# Side-chain recognition between a nanobody and RlpA

The target is the bacterial protein RlpA, a probable endolytic peptidoglycan transglycosylase.

Target sequence: MPQNQSAQQGASTKPEQPGTVLRGKASYYGDEFHGRKTANGEIYDRSKISAAHKTLPFGTIVRVRNLNNNKEIIVRINDRGPFVAGRVIDLSYAAARELDMLRDGVVDVEVTVLE

Starting nanobody, numbered sequentially along its chain: QVQLQESGGGLVQAGGSLRLSCAASGRTSSIYSMGWFRQAPGKEREFVATINWDDGSTYYTDSVKGRFTISRDNAKNTVYLQMNSLKPDDTAVYYCAAIRKDGTGGISYSAYAYWGQGTQVTVSS

All structures and binding outcomes described here are computed predictions, and none has been measured.

## CDR3 and the surface around target Glu32 and Phe33

Trial 1 changes the nanobody's aspartate 102 to lysine, in the third complementarity-determining region (CDR3), and the variant outperforms the starting design in silico. Asp102 places a negative charge near the target's Glu32, which is also negative. Lys102 only grazes that glutamate, while the neighbouring Lys101 now rests against it. Elsewhere, the backbone of nanobody Ile107 loses a hydrogen bond to target Asp90. With no new salt bridge in the model, relief of charge repulsion is the likeliest source of the gain. Lys102 is carried forward.

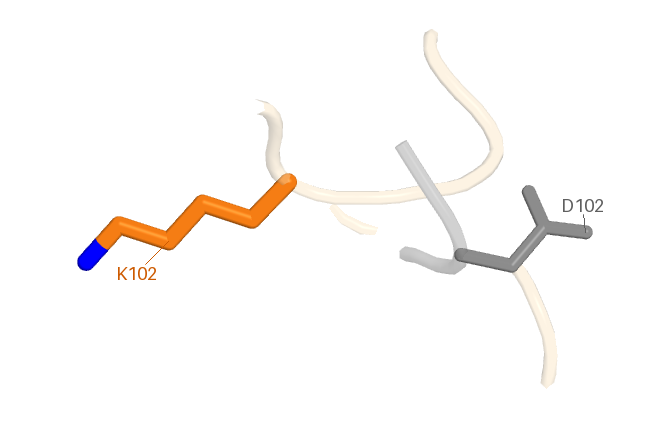
Aspartate 102 to lysine, with the old binder laid onto the new pose, the old side chain gray and the new one orange; target residues, blue in other close-ups, are too distant to be drawn. Dashes in these pictures mark polar contacts in a single prediction; only those that persist from model to model count as bonds in the text.

Trial 2 combines two CDR3 mutations, tyrosine 109 to histidine and alanine 113 to glutamine, and greatly underperforms the best design so far in silico. Tyr109 lies against the target's Thr38, Ala39 and Arg80, and its main chain hydrogen-bonds to that of Arg80. Ala113 merely brushes target Arg36. The variant has no reliable predicted binding arrangement. A smaller, more polar ring may fill the tyrosine site poorly, but the two effects cannot be separated, and both mutations are dropped.

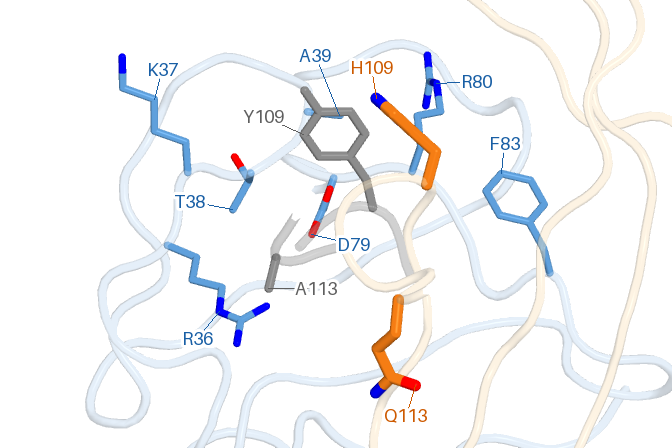
Tyrosine 109 to histidine and alanine 113 to glutamine, with target residues including Arg36, Thr38, Ala39 and Arg80.

In trial 3, changing CDR3 alanine 111 to leucine gives a design that underperforms in silico. Ala111 sits against target Phe33 and uses its backbone to hydrogen-bond with target Arg36. Leucine still meets Phe33 and also reaches target Glu32, but the bond to Arg36 disappears, as does the contact between nanobody Lys101 and Glu32. The added bulk may shift the loop, and a nonpolar group is a poor partner for a carboxylate. Alanine stays.

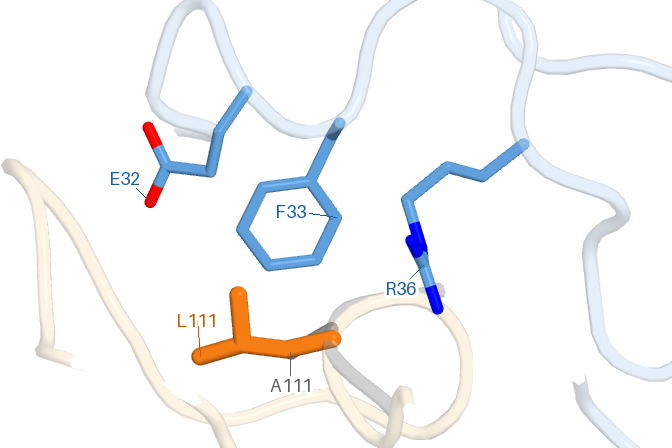
Alanine 111 to leucine beside the target's Glu32, Phe33 and Arg36.

Trial 4 changes glycine 103 to threonine and serine 108 to asparagine, both in CDR3. In silico, the pair outperforms the best design so far. Ser108 hydrogen-bonds to target Asp90, and asparagine preserves that interaction while extending to the rings of target Tyr29 and Phe33. Gly103 has only a marginal contact with target Glu32, and Thr103 has no consistent partner in this model. Nanobody Lys101 again loses its contact with Glu32, which therefore seems dispensable.

An amide that serves both an acidic partner and an aromatic surface is a plausible explanation, although threonine may also help by restricting the loop's flexibility. Both mutations join Lys102.

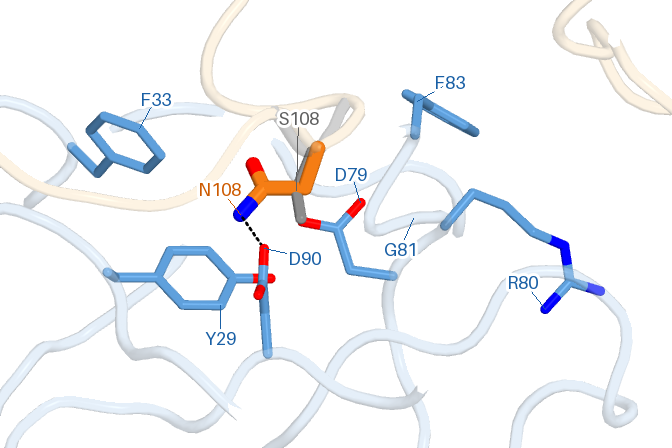
Serine 108 to asparagine among target residues including Tyr29, Phe33 and Asp90.

## CDR3 along target Asp79, Arg80 and Phe83

Trial 5 pairs glycine 106 to asparagine with tyrosine 112 to histidine in CDR3, and underperforms the best design so far by a wide margin in silico. Gly106 skims the target's Ser27, Tyr28, Phe33, Arg87 and Asp90, while Tyr112 leans on target Phe83. The variant cannot be placed on the target with confidence. Asparagine could crowd the first site, or histidine could weaken aromatic packing at the second. Neither is kept.

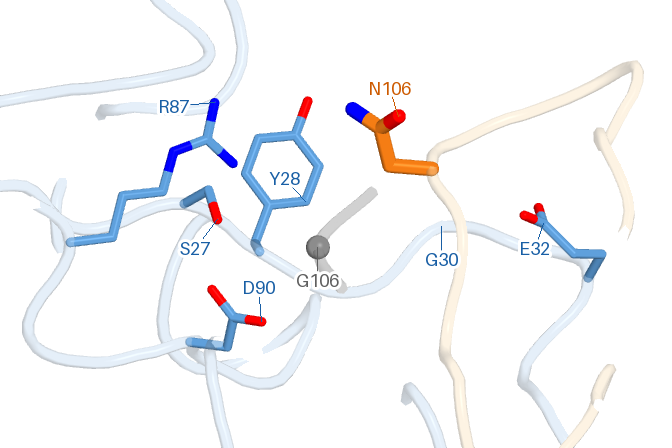
Glycine 106 to asparagine, laid onto the earlier design's pose near target Ser27, Tyr28, Arg87 and Asp90.

Trial 6 changes tyrosine 109 to arginine and alanine 111 to tyrosine in the same loop, and the result heavily underperforms in silico. The original tyrosine covers target Thr38, Ala39 and Arg80, and the alanine engages target Phe33 and Arg36. No dependable complex emerges to show what replaces these contacts. Arginine would bring a positive charge toward Arg80, and tyrosine would add bulk where leucine is already unfavourable. Either could contribute, and both are discarded.

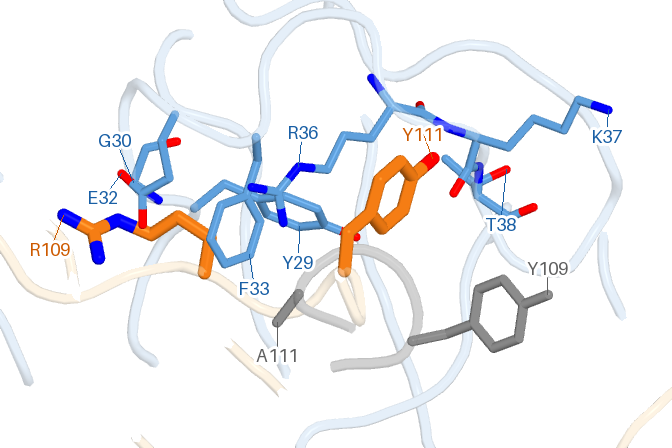
Tyrosine 109 to arginine and alanine 111 to tyrosine, laid onto the earlier design's pose with target Glu32, Phe33, Arg36 and Thr38.

Trial 7 makes a single CDR3 mutation, serine 110 to valine, which sharply underperforms in silico. Ser110 hydrogen-bonds through its side chain to target Asp79 and the backbone of target Lys37, and through its own backbone to target Arg36. The valine variant's position on the target is uncertain. Its branched hydrocarbon cannot reproduce the hydroxyl's bonds and would probably leave those polar groups unsatisfied. Serine is retained.

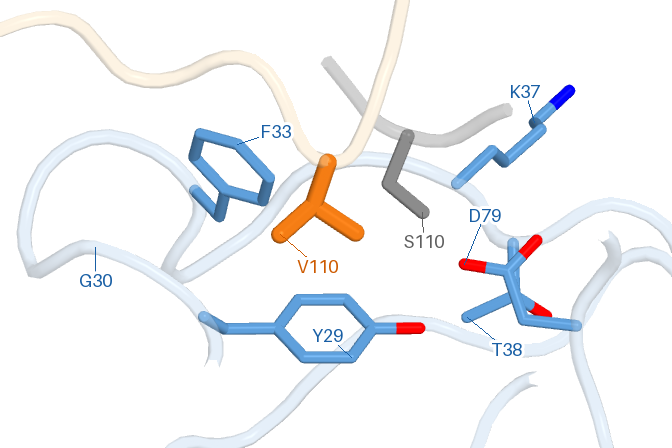
Serine 110 to valine, laid onto the earlier design's pose beside target Phe33, Lys37, Thr38 and Asp79.

With isoleucine 107 to proline and tyrosine 112 to aspartate, both in CDR3, trial 8 underperforms severely in silico. Ile107 forms a main-chain hydrogen bond with the backbone of target Phe83 and nestles against Phe83 and Val84. Tyr112 also contacts Phe83. The new complex is too uncertain to interpret, but chemistry suggests two problems: proline constrains the backbone and lacks an amide hydrogen, and aspartate puts a charge beside a nonpolar ring. Neither mutation goes forward.

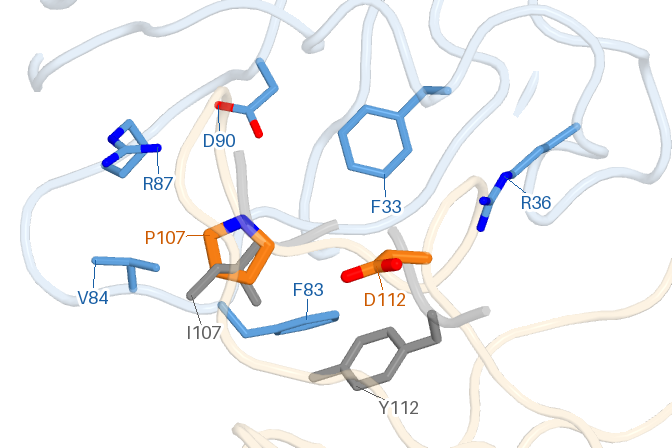
Isoleucine 107 to proline and tyrosine 112 to aspartate, with target residues including Phe83 and Val84.

Trial 9 changes CDR3 serine 110 to glutamate and, in silico, greatly underperforms the best design so far. Where serine links to target Arg36, Lys37 and Asp79, glutamate yields no trustworthy binding geometry. It is longer, cannot donate a side-chain hydrogen bond when ionized, and would carry negative charge toward Asp79. Together with the valine result, this suggests that the site needs a small hydrogen-bond donor, so Ser110 remains.

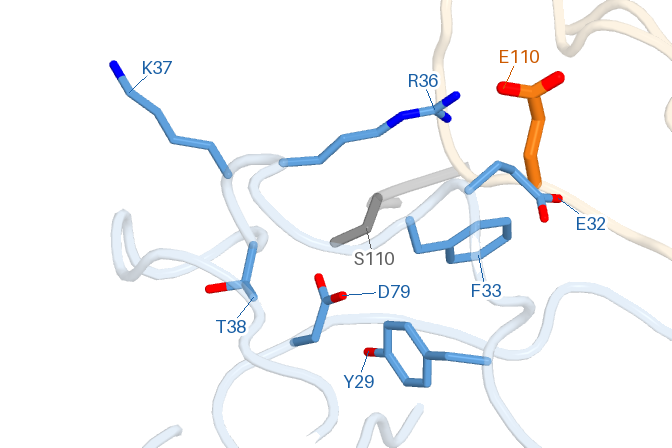
Serine 110 to glutamate, laid onto the earlier design's pose near target Arg36, Lys37 and Asp79.

## CDR3 and its neighbouring loops

Trial 10 changes serine 33 to glycine in CDR1 and glycine 106 to serine in CDR3. This variant outperforms the best design so far in silico. Nanobody position 33 has no persistent contact with the target before or after. Ser106 replaces glycine's glancing contacts with a hydrogen bond to target Asp90, and the backbone of nanobody Gly105 regains a bond to target Arg87 seen in the starting design.

Position 106 can thus accept a side chain, and a small hydroxyl plausibly suits the nearby carboxylate. An indirect contribution from Gly33 cannot be excluded. Both mutations are carried forward.

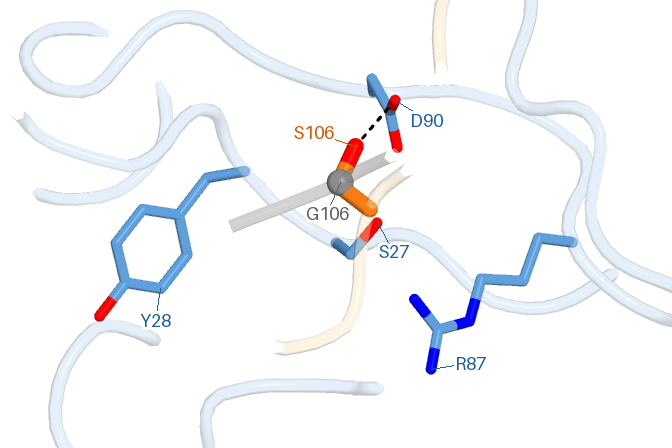
Glycine 106 to serine with the target's Ser27, Tyr28, Arg87 and Asp90.

In trial 11, CDR3 tyrosine 109 to glutamate is the only mutation, and it underperforms the best design so far by a large margin in silico. No credible bound arrangement replaces the one in which tyrosine spans target Thr38, Ala39 and Arg80. Here the loss can be assigned to position 109. Although glutamate could in principle pair with Arg80, an opposite charge seems no substitute for the broad aromatic side chain. Tyrosine stays.

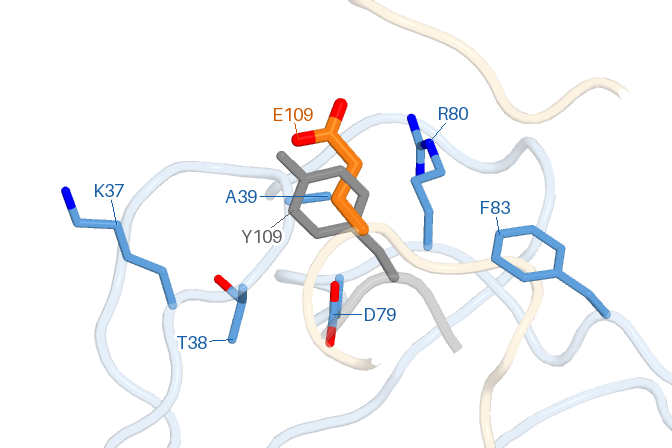
Tyrosine 109 to glutamate, laid onto the earlier design's pose beside target Thr38, Ala39, Asp79 and Arg80.

Trial 12 joins threonine 50 to serine in CDR2 with tyrosine 109 to lysine in CDR3, and the combination strongly underperforms in silico. Thr50 only brushes target Phe83, whereas Tyr109 is seated on target Thr38, Ala39 and Arg80. The variant's contacts cannot be predicted reliably, and it is set aside. Ser50 may share responsibility, but loss of tyrosine's fit would account for the histidine, arginine, glutamate and lysine variants alike.

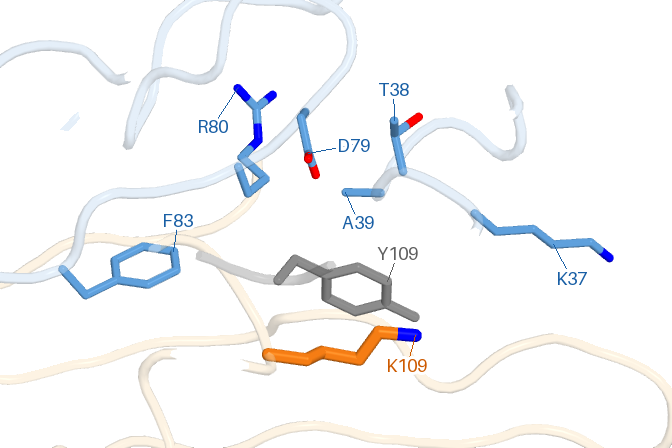
Tyrosine 109 to lysine with target residues including Thr38, Ala39 and Arg80.

## The target surface from Phe83 to Asp90

Trial 13 changes tyrosine 59 to arginine in CDR2 and isoleucine 107 to threonine in CDR3. In silico, it greatly underperforms the best design so far. Tyr59 stretches across the target's Lys54, Phe83, Val84 and Ala85, of which arginine retains only Phe83. Thr107 preserves the main-chain bond to Phe83 but gives up isoleucine's contact with Val84. Both mutations put more polar groups on a largely hydrophobic patch, and the reduced coverage probably explains the decline, though their shares are unknown. Neither is adopted.

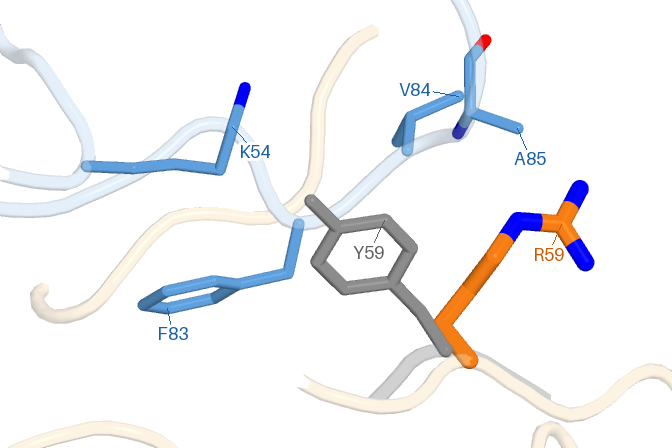
Tyrosine 59 to arginine beside the target's Lys54, Phe83, Val84 and Ala85.

Trial 14, glycine 105 to glutamine with alanine 113 to asparagine in CDR3, roughly matches the best design so far in silico. Position 105 still hydrogen-bonds to target Arg87 through its backbone, and position 113 still only grazes target Arg36. Neither new side chain finds an additional partner, which may explain why the pair is tolerated without benefit. Gly105 and Ala113 are retained.

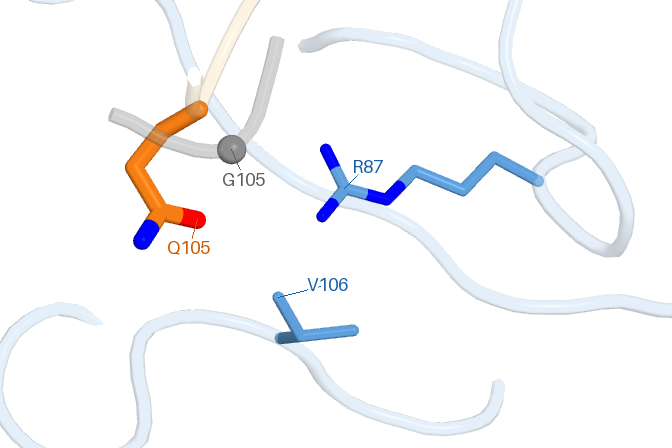
Glycine 105 to glutamine with the target's Arg87 and Val106.

Changing CDR3 asparagine 108 to isoleucine in trial 15 makes the design underperform in silico. Isoleucine maintains contact with target Tyr29 and Phe33, but simply presses against target Asp90 where asparagine forms a hydrogen bond. The disturbance spreads along the loop: Tyr109 loses target Thr38, and Ser110 comes to rest on target Arg36 while losing its bonds to target Asp79 and the Lys37 backbone. A polar link at position 108 appears to help align its neighbours. Asparagine is kept.

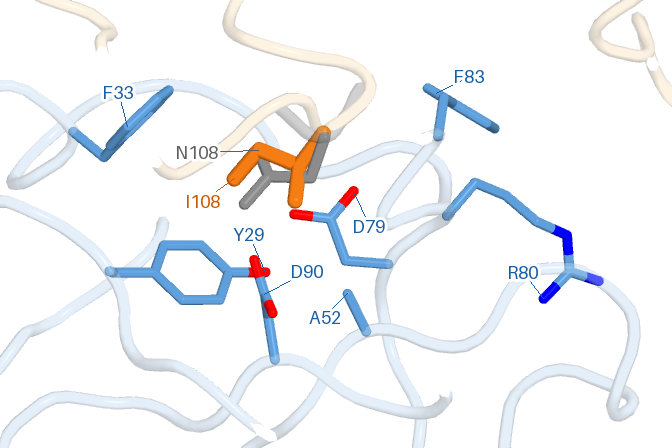
Asparagine 108 to isoleucine among target residues including Tyr29, Phe33, Asp79 and Asp90.

Trial 16 changes CDR3 isoleucine 107 to phenylalanine, which underperforms the best design so far in silico. Both residues make the main-chain hydrogen bond with target Phe83 and lie against target Val84, so the contacts do not explain the difference. Isoleucine stays.

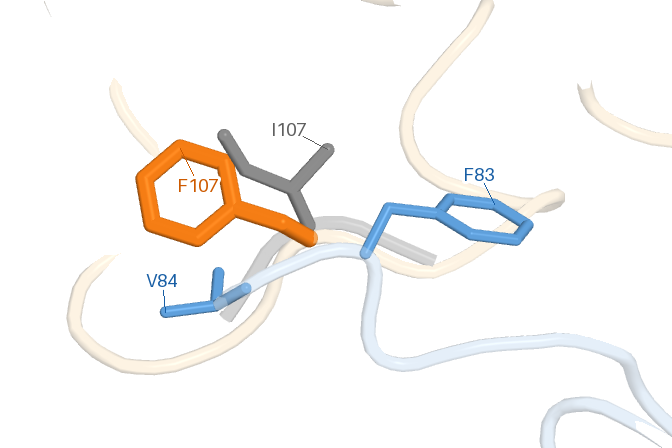
Isoleucine 107 to phenylalanine beside the target's Phe83 and Val84.

## The interface as a whole

The best design overall comes from trial 10. It carries serine 33 to glycine, aspartate 102 to lysine, glycine 103 to threonine, glycine 106 to serine and serine 108 to asparagine. It far outperforms the starting nanobody in silico and has a confidently predicted interface, in which Thr103 also rests on target Phe33.

Final nanobody sequence: QVQLQESGGGLVQAGGSLRLSCAASGRTSSIYGMGWFRQAPGKEREFVATINWDDGSTYYTDSVKGRFTISRDNAKNTVYLQMNSLKPDDTAVYYCAAIRKKTTGSINYSAYAYWGQGTQVTVSS

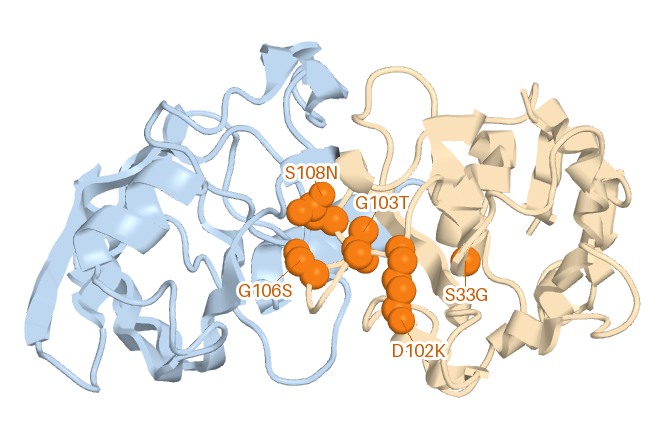
The whole final complex, with the target pale blue, the nanobody pale orange and the side chains that differ from the start shown as orange spheres.

The predictions favour a binder that surrounds the target's Phe83 and Val84 with aromatic and hydrophobic groups. Nanobody Phe37 and Phe47 in the framework, along with Tyr59 and Tyr112, gather around Phe83, while Ile107 binds its backbone and covers Val84. Framework Glu44 contacts target Phe58 and forms a salt bridge with target Arg80, although no trial tests these framework positions.

Within CDR3, the clearest predicted preferences are for tyrosine's broad ring at 109 and serine's small hydroxyl at 110. The models also favour compact hydrogen-bond donors at 106 and 108 facing target Asp90, a small residue at 111 beside target Phe33, and lysine over aspartate at 102 near target Glu32. Positions 105 and 113 appear more permissive.

The predictions argue against placing like charges together, replacing Tyr109, adding bulk at 107 or 111, making the cover over target Phe83 and Val84 more polar, or exchanging the donors at 108 and 110 for hydrocarbon side chains.